Changing a minibinder against a CoA-binding protein

The target was a CoA-binding protein from an Ignavibacteria bacterium.

Target sequence: MTSLNQIQRFLSLKRIAFIGVSRSEKDYTRNLFREFQSRGYDVIPVNPMASEIEGLKCFGQVSEITPQPEAALVFTTAVPLQTIMDECNSTGVKNVWVYNGRDKGKEVEQVEDFSRTHGINFISGYCPFMFLKDSAFIHRFHGFFARLSGSYPVS

Starting binder sequence: MTPLQRLVRAANRVARLALRGEADGDQQGFLFMSYDIILAHFGEDPSDPDVRELRRLVRRVQARRAQ

This is the structural model for those sequences.
């Protein structure tokens, strides 16, 4: 199960591959990409269907990136998660955060087991926006959620 | 109507916008974050018809985005 310590370790790194960041500027993965970039992260787009994203060279797969990223955010469901984990492991990317909207289930359980065996910090089931301090997005979401729920579990 | 029921309704509305290609990145973020909260409350195999509908729509949204 993912812990806050795992998330904090991930966010302490600098070079992060965005695997499956969208070619569409209106996609939420682009909002998240720009948010990380604005906070000083060295963010690297990975999408085999694009050559450039946000003015940066876009790579077809994580193994092509030099110097290698320290971490990866995974948004795509077009490729089996285990295939992505195998590539990260063989490349030396030992911090992987999956946020692709898939149900948590057998695929995630298998990847958790793989991650434990290979020393990979594996994170799933949490939106990265929730943990980016003072984001404009999270402030808007907290305000909206507080109005809908009537109370917010803070303090 | 409870705040959680309001969240389910709002999420369903945004999911339908997303299927029509009419949701921006903030609305998509709201949808996916809301869906995580809703499933945490109801479980991953919910009996509530509105939550089941939301799950169906979100799966379709994600499938379209994977292309």
């Amino acid at each position: 199960m993912t812990s806050l310590n795992q998330i904090q370790r991930f966010l302490s790194l600098k070079r992060i591959a965005f695997i499956g960041v969208s070619r569409s500027e209106k996609d939420y993965t682009r909002n998240l990409f720009r948010e990380f970039q604005s906070r000083g992260y060295d963010v690297i787009p990975v999408n085999p269907m694009a050559s450039e994203i946000e003015g940066l060279k876009c790579f077809g797969q994580v193994s092509e990136i030099t110097p290698q990223p320290e971490a990866a955010l995974v948004f795509t469901t077009a490729v089996p998660l285990q295939t992505i984990m195998d590539e990260c492991n063989s490349t030396g990317v030992k911090n992987v955060w999956v946020y692709n909207g898939r149900d948590k289930g057998k695929e995630v359980e298998q990847v958790e087991d793989f991650s434990r065996t290979h020393g990979i910090n594996f994170i799933s089931g949490y939106c990265p926006f929730m943990f980016l301090k003072d984001s404009a997005f999270i402030h808007r979401f907290h305000g909206f959620f507080a109005r809908l729920s009537g109370s917010y579990p803070v303090s | 109507m409870t705040p959680l029921q309001r969240l389910v309704r709002a999420a369903n509305r945004v999911a339908r916008l997303a299927l029509r290609g009419e949701a921006d990145g903030d609305q998509q973020g709201f949808l996916f974050m809301s869906y995580d909260i809703i499933l945490a409350h109801f479980g991953e195999d919910p009996s509530d018809p509105d939550v089941r509908e939301l799950r169906r729509l979100v799966r379709r949204v994600q499938a379209r985005r994977a292309q």

All the structures and binding effects described here were predicted by computation, not measured.

The first mutant carried Gly25Arg, in the binder's second helix, where the glycine made a backbone-to-backbone hydrogen bond with the target's Lys26. Under this change, predicted affinity moved sharply downward, and the complex could not be modeled reliably. Glycine has no side chain, so perhaps this close approach left no room for arginine.

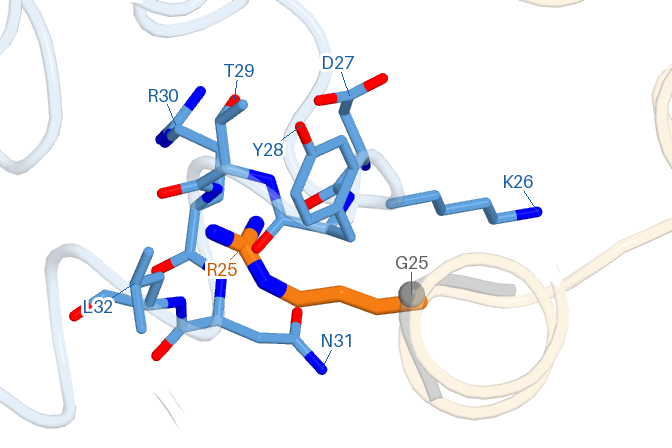
Gly25Arg laid onto the earlier pose near target Lys26 and Asn31, with the old residue in gray, the new one in orange and the target in blue. Dashes in these pictures mark polar contacts in a single prediction; the text counts only contacts that most of the models share.

Next came Glu44Arg, in a binder loop that rested against the target's Lys104. In this binder, the change did not appreciably alter predicted binding. The arginine formed a salt bridge with target Asp103, probably trading one modest contact for another. The starting sequence remained the best design so far.

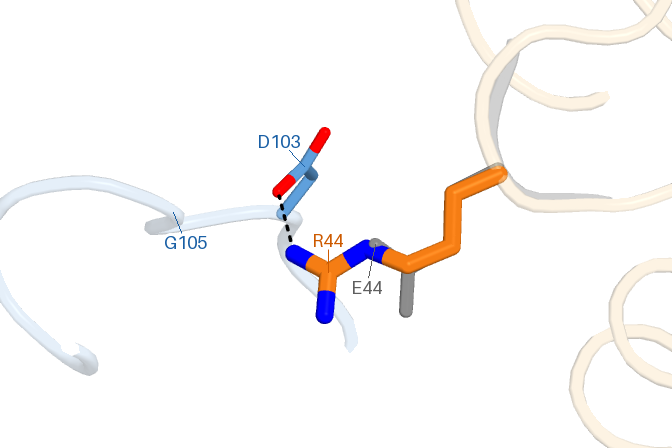
Glu44Arg near target Asp103 and Gly105, with the old binder laid onto the new pose.

Phe32Asp replaced a second-helix residue that lay against the target's Tyr28 and Tyr99 and hydrogen-bonded to Tyr99 through its backbone. Modeling suggested that the binder lost affinity for the target. No dependable pose emerged, but a small, charged side chain seemed a poor substitute for a ring among aromatic neighbors.

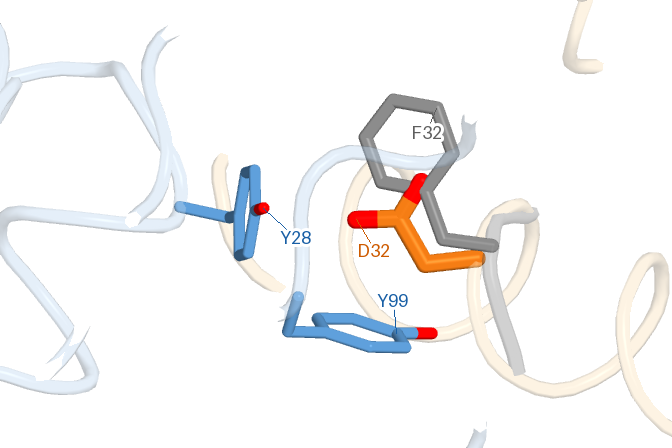
Phe32Asp laid onto the earlier pose beside target Tyr28 and Tyr99.

The next mutant combined Gln28Tyr, Arg65Tyr and Ala66Ile. The binder's Gln28 hydrogen-bonded to the backbone of target Lys26 and Tyr28 and leaned on that tyrosine. In the binder's tail, Arg65 paired with target Asp27 and also met Tyr28, while Ala66 grazed Thr77. Predicted binding by this mutant trailed that of the best design so far. Its placement was uncertain, and no single change could be blamed.

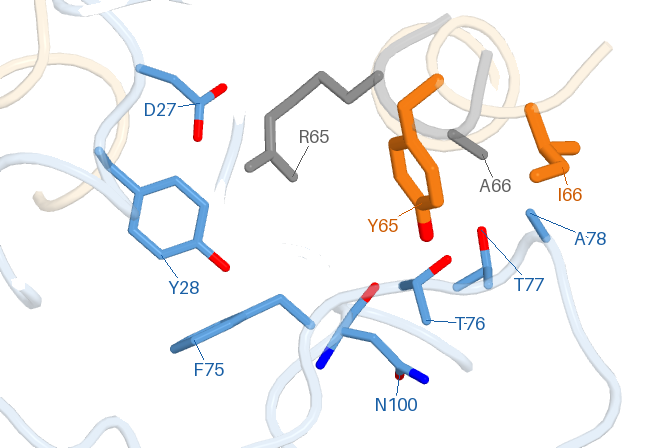
Arg65Tyr and Ala66Ile laid onto the earlier pose near target Asp27, Tyr28 and Thr77.

Arg6Ser changed a first-helix residue with no lasting target contact. Predicted affinity afterward was essentially unchanged. Serine made no lasting contact either, suggesting that this position lay outside the working interface, and it was not kept.

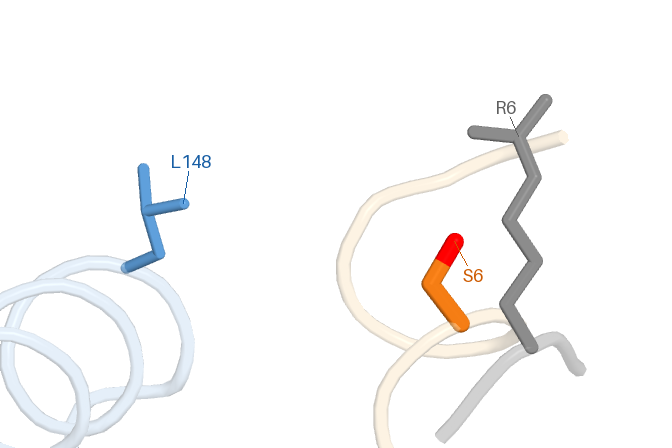
Arg6Ser, shown with target Leu148.

Gln28Ser then changed, on its own, the glutamine that bonded to the backbone of target Lys26 and Tyr28. Following this change, the binder was predicted to bind more weakly. The pose was unreliable, though serine was plausibly too short to make the same bonds.

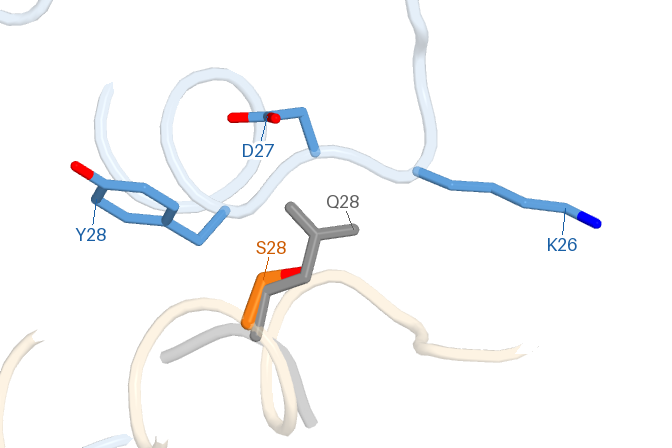
Gln28Ser beside target Lys26, Asp27 and Tyr28.

Ser34Ala altered a second-helix residue that only brushed target Phe141. Under this change, computed affinity hardly moved. Alanine had no persistent contact, and the binder shifted, separating its Leu7, Phe30 and Met33 from target Phe145, Phe144 and Phe141, respectively. Those contacts were apparently dispensable, but the change was not adopted.

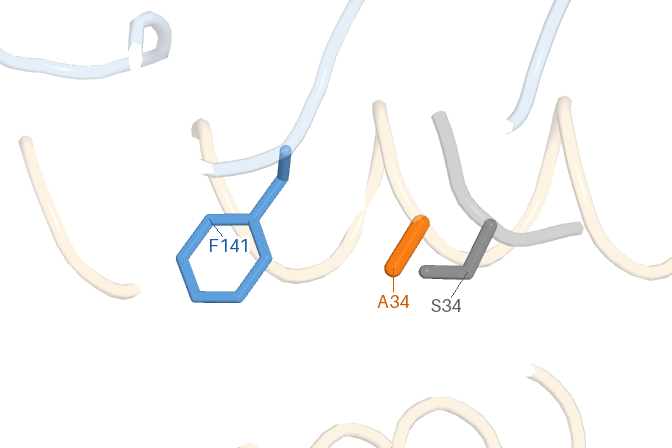
Ser34Ala near target Phe141.

Tyr35Phe, Asp36Met and Arg65His came together. Tyr35 skimmed target Gly101, Asp36 lay against Tyr99 and hydrogen-bonded to it, and Arg65 held its salt bridge to Asp27. In this binder, the combination reduced predicted binding. There was no trustworthy pose to inspect, although giving up the polar interactions of Asp36 or Arg65 could have been costly.

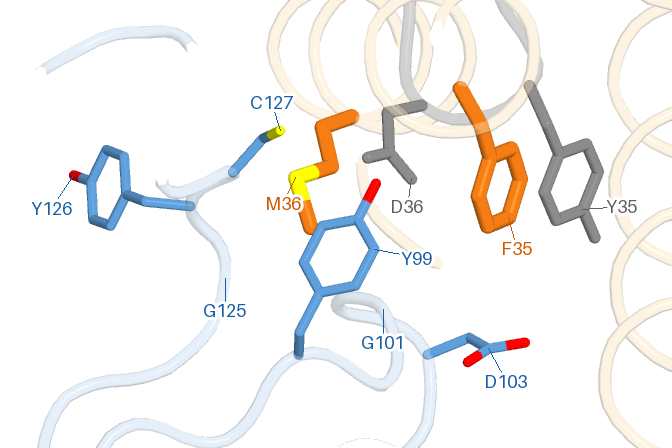
Asp36Met and Tyr35Phe near target Tyr99, Gly101 and Asp103.

Gly29Leu changed a second-helix glycine that made only glancing contact with target Tyr28 and Phe137. Modeling suggested that the binder gained a great deal of affinity. Leucine nestled against the target's Tyr28, Leu32, Phe129 and Phe137, probably filling a hydrophobic hollow that glycine had left empty. Leucine also suits a helix better. This mutant became the best design so far, and the next changes were made on it.

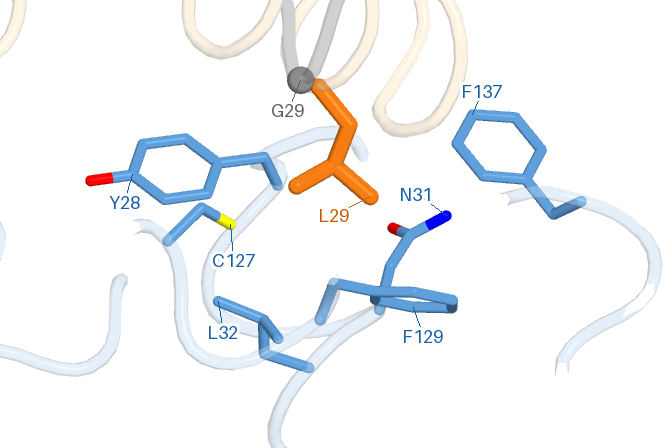
Gly29Leu among target Tyr28, Leu32, Phe129 and Phe137.

The following mutant carried Phe30His, Phe32Trp and Gln67Glu. Phe30 rested on target Phe141, Phe32 had its contacts with Tyr28 and Tyr99, and the terminal Gln67 grazed Arg23. Its predicted binding fell short of the best design so far. His30 and Glu67 made no stable contacts. Trp32 still met both tyrosines but lacked the backbone bond to Tyr99, and the binder's Arg59 lost its salt bridge to target Asp103. Any of these losses might have contributed.

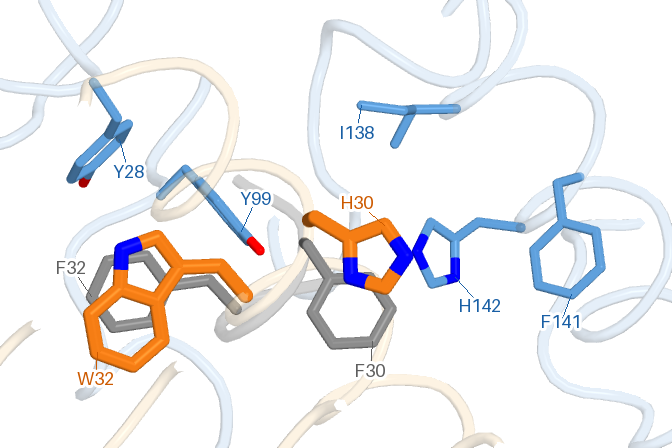
Phe32Trp and Phe30His near target Tyr28, Tyr99 and Phe141.

Asp36Thr replaced the aspartate that hydrogen-bonded to target Tyr99. Predicted affinity afterward was greatly reduced. Threonine only brushed target Gly125, and the backbone bond from the binder's Phe32 to Tyr99 disappeared too. The aspartate's carboxylate may have held the tyrosine in position for both interactions.

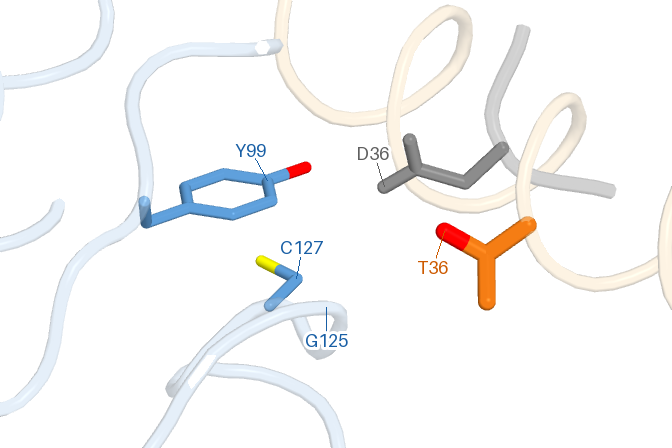
Asp36Thr near target Tyr99, Gly125 and Cys127.

Ile37Leu, Gln62Asn and Ala66Ile were then tried together. Ile37, in the second helix, lay against target Phe145, Gln62, in the third, lay against Gly101, and Ala66 just reached Thr77. Following these changes, the binder was predicted to bind much more strongly. Leu37 kept the Phe145 contact, and Asn62 only skimmed Gly101. Ile66 settled against target Ser24 and bonded through its backbone to Ser22, while the binder's Gln67 gained a backbone-to-backbone bond with Arg23.

Anchoring the tail was a plausible explanation, but no change was isolated, and Ala66Ile had also appeared in an earlier, unsuccessful combination. All three changes joined Leu29 in the best design so far.

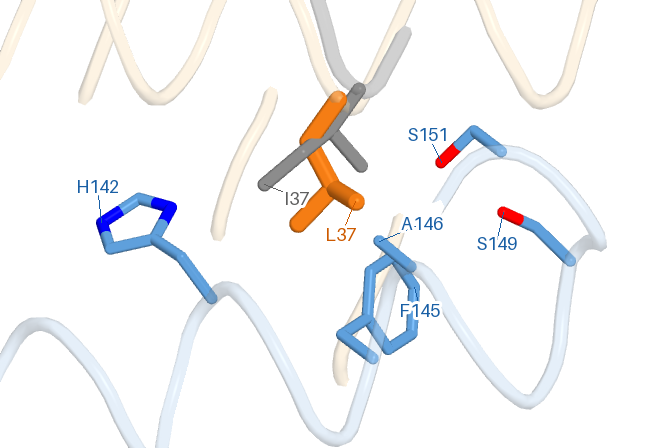
Ile37Leu near target His142, Phe145 and Ser149.

Next were Arg59Asn, Asn62Ser and Ile66Tyr. In the third helix, Arg59 by now had no regular partner and Asn62 skimmed target Gly101, while Ile66 held Ser22 and Ser24. Under these changes, predicted affinity dropped steeply. Asn59 hydrogen-bonded to target Asp103, Ser62 made faint contacts around Gly101, and Tyr66 moved onto Gly20, Pro48, Thr76 and Ala78. The binder shifted, gaining some contacts but parting its Glu44 from target Lys104. The new contacts apparently did not make up for the old arrangement.

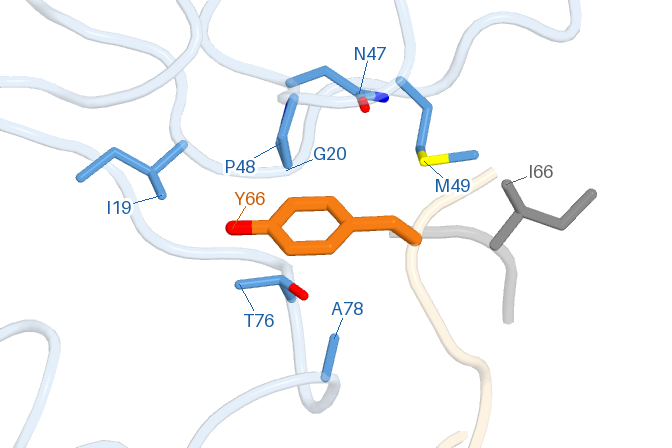
Ile66Tyr near target Gly20, Pro48, Thr76 and Ala78, with the old binder laid onto the new pose.

Another mutant combined Leu39Tyr, Glu44Gly and Arg65His. Leu39 grazed target Asp103, Glu44 rested on Lys104, and Arg65 engaged Asp27 and Tyr28. In this binder, the set greatly reduced predicted binding. Tyr39 reached target Arg102, Gly44 had no steady partner, and His65 offered Asp27 a hydrogen bond in place of the salt bridge. The binder's Ile66 and Gln67 also let go of target Ser24 and Arg23, so a loosened tail may have been part of the cost.

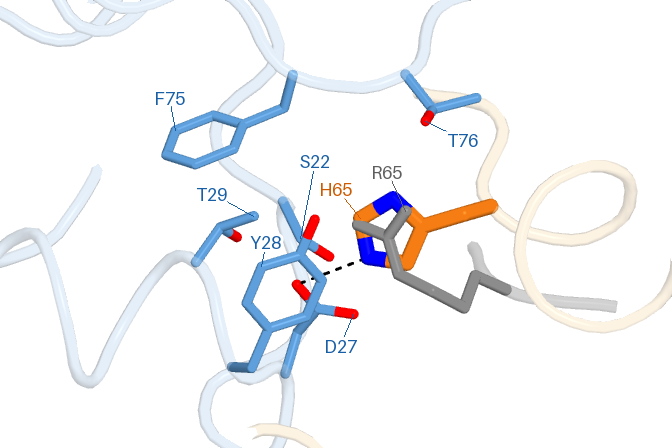
Arg65His near target Asp27 and Tyr28.

Met33Lys changed a second-helix residue that sat among the target's Cys127, Phe129, Met130 and Ile138. Modeling suggested that the binder lost much of its affinity. Of those neighbors, lysine kept only Cys127 and Met130, and the binder's Leu29 came away from target Leu32. Burying a charge in this oily patch probably outweighed new contacts with target Phe141 and Phe145 elsewhere.

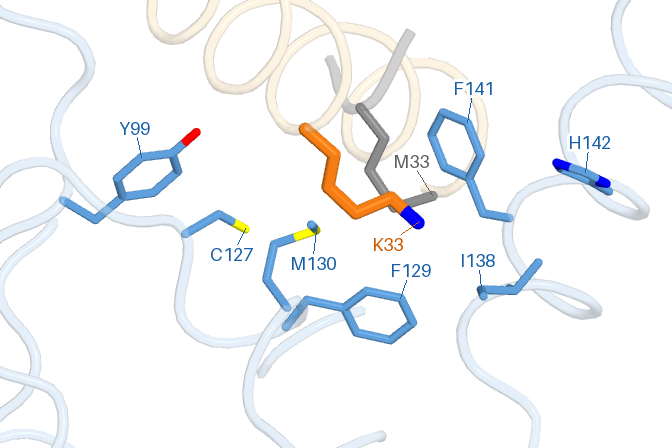
Met33Lys among target Cys127, Phe129, Met130 and Ile138.

Asp26Leu, Gln28His and Ser34Thr all fell in the second helix. Asp26 hydrogen-bonded to target Asn31, Gln28 bonded to the backbone of Lys26 and Tyr28, and Ser34 had no steady partner. Predicted binding by this mutant lagged far behind the best design so far. Leu26 touched Asn31 without a hydrogen bond, His28 only brushed Tyr28, and Thr34 grazed Phe141. The lost hydrogen bonds were a likely cause, consistent with Gln28Ser, although the changes could not be separated.

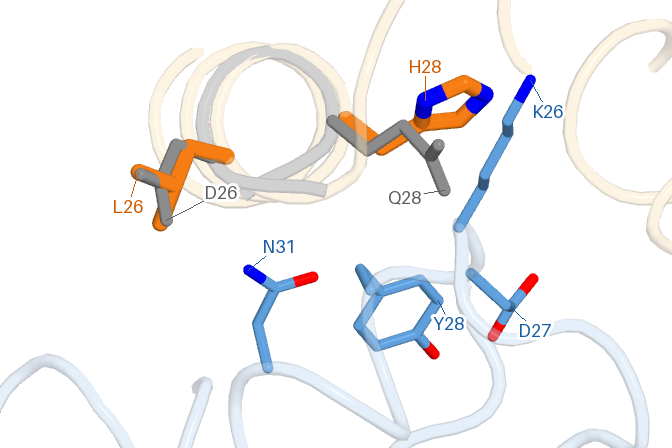
Gln28His and Asp26Leu near target Lys26, Tyr28 and Asn31.

Asp36Phe returned to the aspartate bonded to target Tyr99. Predicted affinity afterward was reduced. The ring spread across target Tyr99, Asn100, Tyr126 and Cys127, and the binder's Tyr35 gained a hydrogen bond to Asp103. As with threonine, however, both Asp36's and Phe32's bonds to Tyr99 were gone. Broader packing may have softened that loss without repaying it.

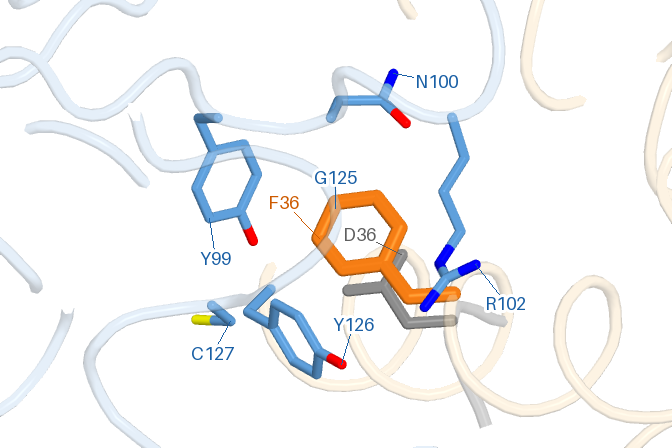
Asp36Phe among target Tyr99, Asn100, Tyr126 and Cys127.

Leu4Phe, Met33Leu and Glu44Arg formed the next mutant. Leu4, in the first helix, had no lasting contact, Met33 occupied its hydrophobic patch, and Glu44 lay against target Lys104. Following these changes, the binder was expected to bind more weakly. Phe4 found no partner, and Arg44 only grazed target Asp103. Leu33 exchanged target Phe129 and Ile138 for Phe137 and Phe141, and the binder's Phe32 lost its bond to Tyr99. Since Glu44Arg alone had been neutral in the starting design, branched leucine's different fit was a reasonable, unproven suspect.

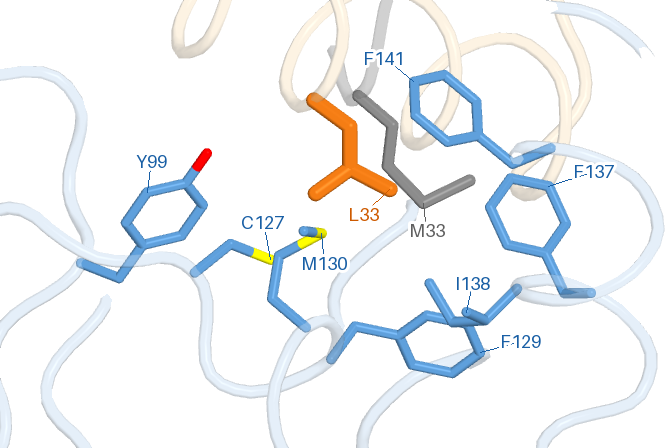
Met33Leu near target Cys127, Met130, Phe137 and Phe141.

Gly25Leu, Phe32Ile and Arg65Met changed the residues that bonded, respectively, to target Lys26, Tyr99 and Asp27. Under these changes, predicted affinity moved far downward. The complex could not be placed with confidence, so contacts offered no explanation, though single changes at positions 25 and 32 had also fared poorly.

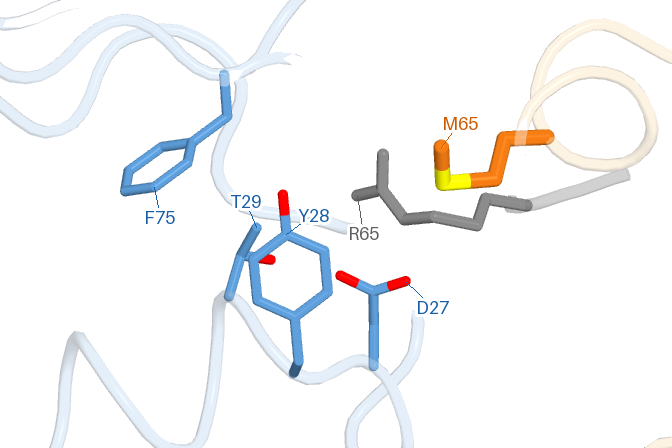
Arg65Met laid onto the earlier pose near target Asp27 and Tyr28.

The best design overall therefore carried Gly29Leu, Ile37Leu, Gln62Asn and Ala66Ile. It was predicted to bind far better than the starting design, with a confidently modeled interface.

Final binder sequence: MTPLQRLVRAANRVARLALRGEADGDQQLFLFMSYDLILAHFGEDPSDPDVRELRRLVRRVNARRIQ

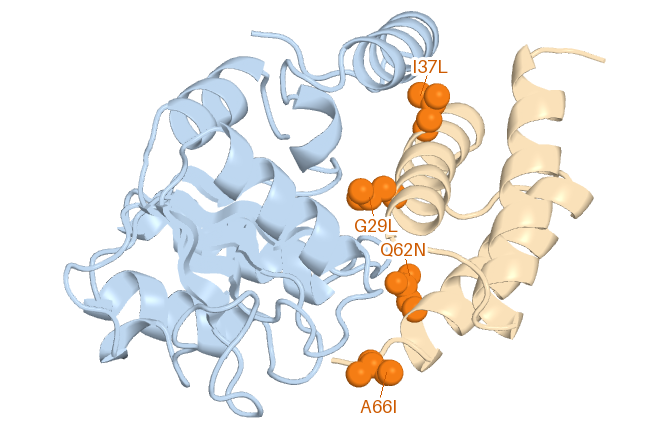
The whole final complex, with the target pale blue, the binder pale orange and the side chains that differ from the start as orange spheres.

For this target, the predictions favored a hydrophobic core on the binder's second helix. Leu29, against target Tyr28, Leu32 and Phe129, gave the clearest single gain. Beside it, they favored an aromatic Phe32 against target Tyr28 and Tyr99 and a flexible, uncharged Met33 in the patch around Met130, with Leu37 covering Phe145.

Around that core, they favored a tiny Gly25 at target Lys26, a Gln28 long enough to bond to the target's backbone, and Asp36 bonded to Tyr99. Evidence from combined changes also supported Asp26 at target Asn31, a positive Arg65 at Asp27, and a tail with Ile66 lying along Ser22 to Ser24. Binder positions 6, 34 and 44 tolerated the single changes tried. The predictions argued against a large side chain at 25, a charge at 32 or 33, and trading the hydrogen bonds at 28 or 36 for a shorter side chain or more packing.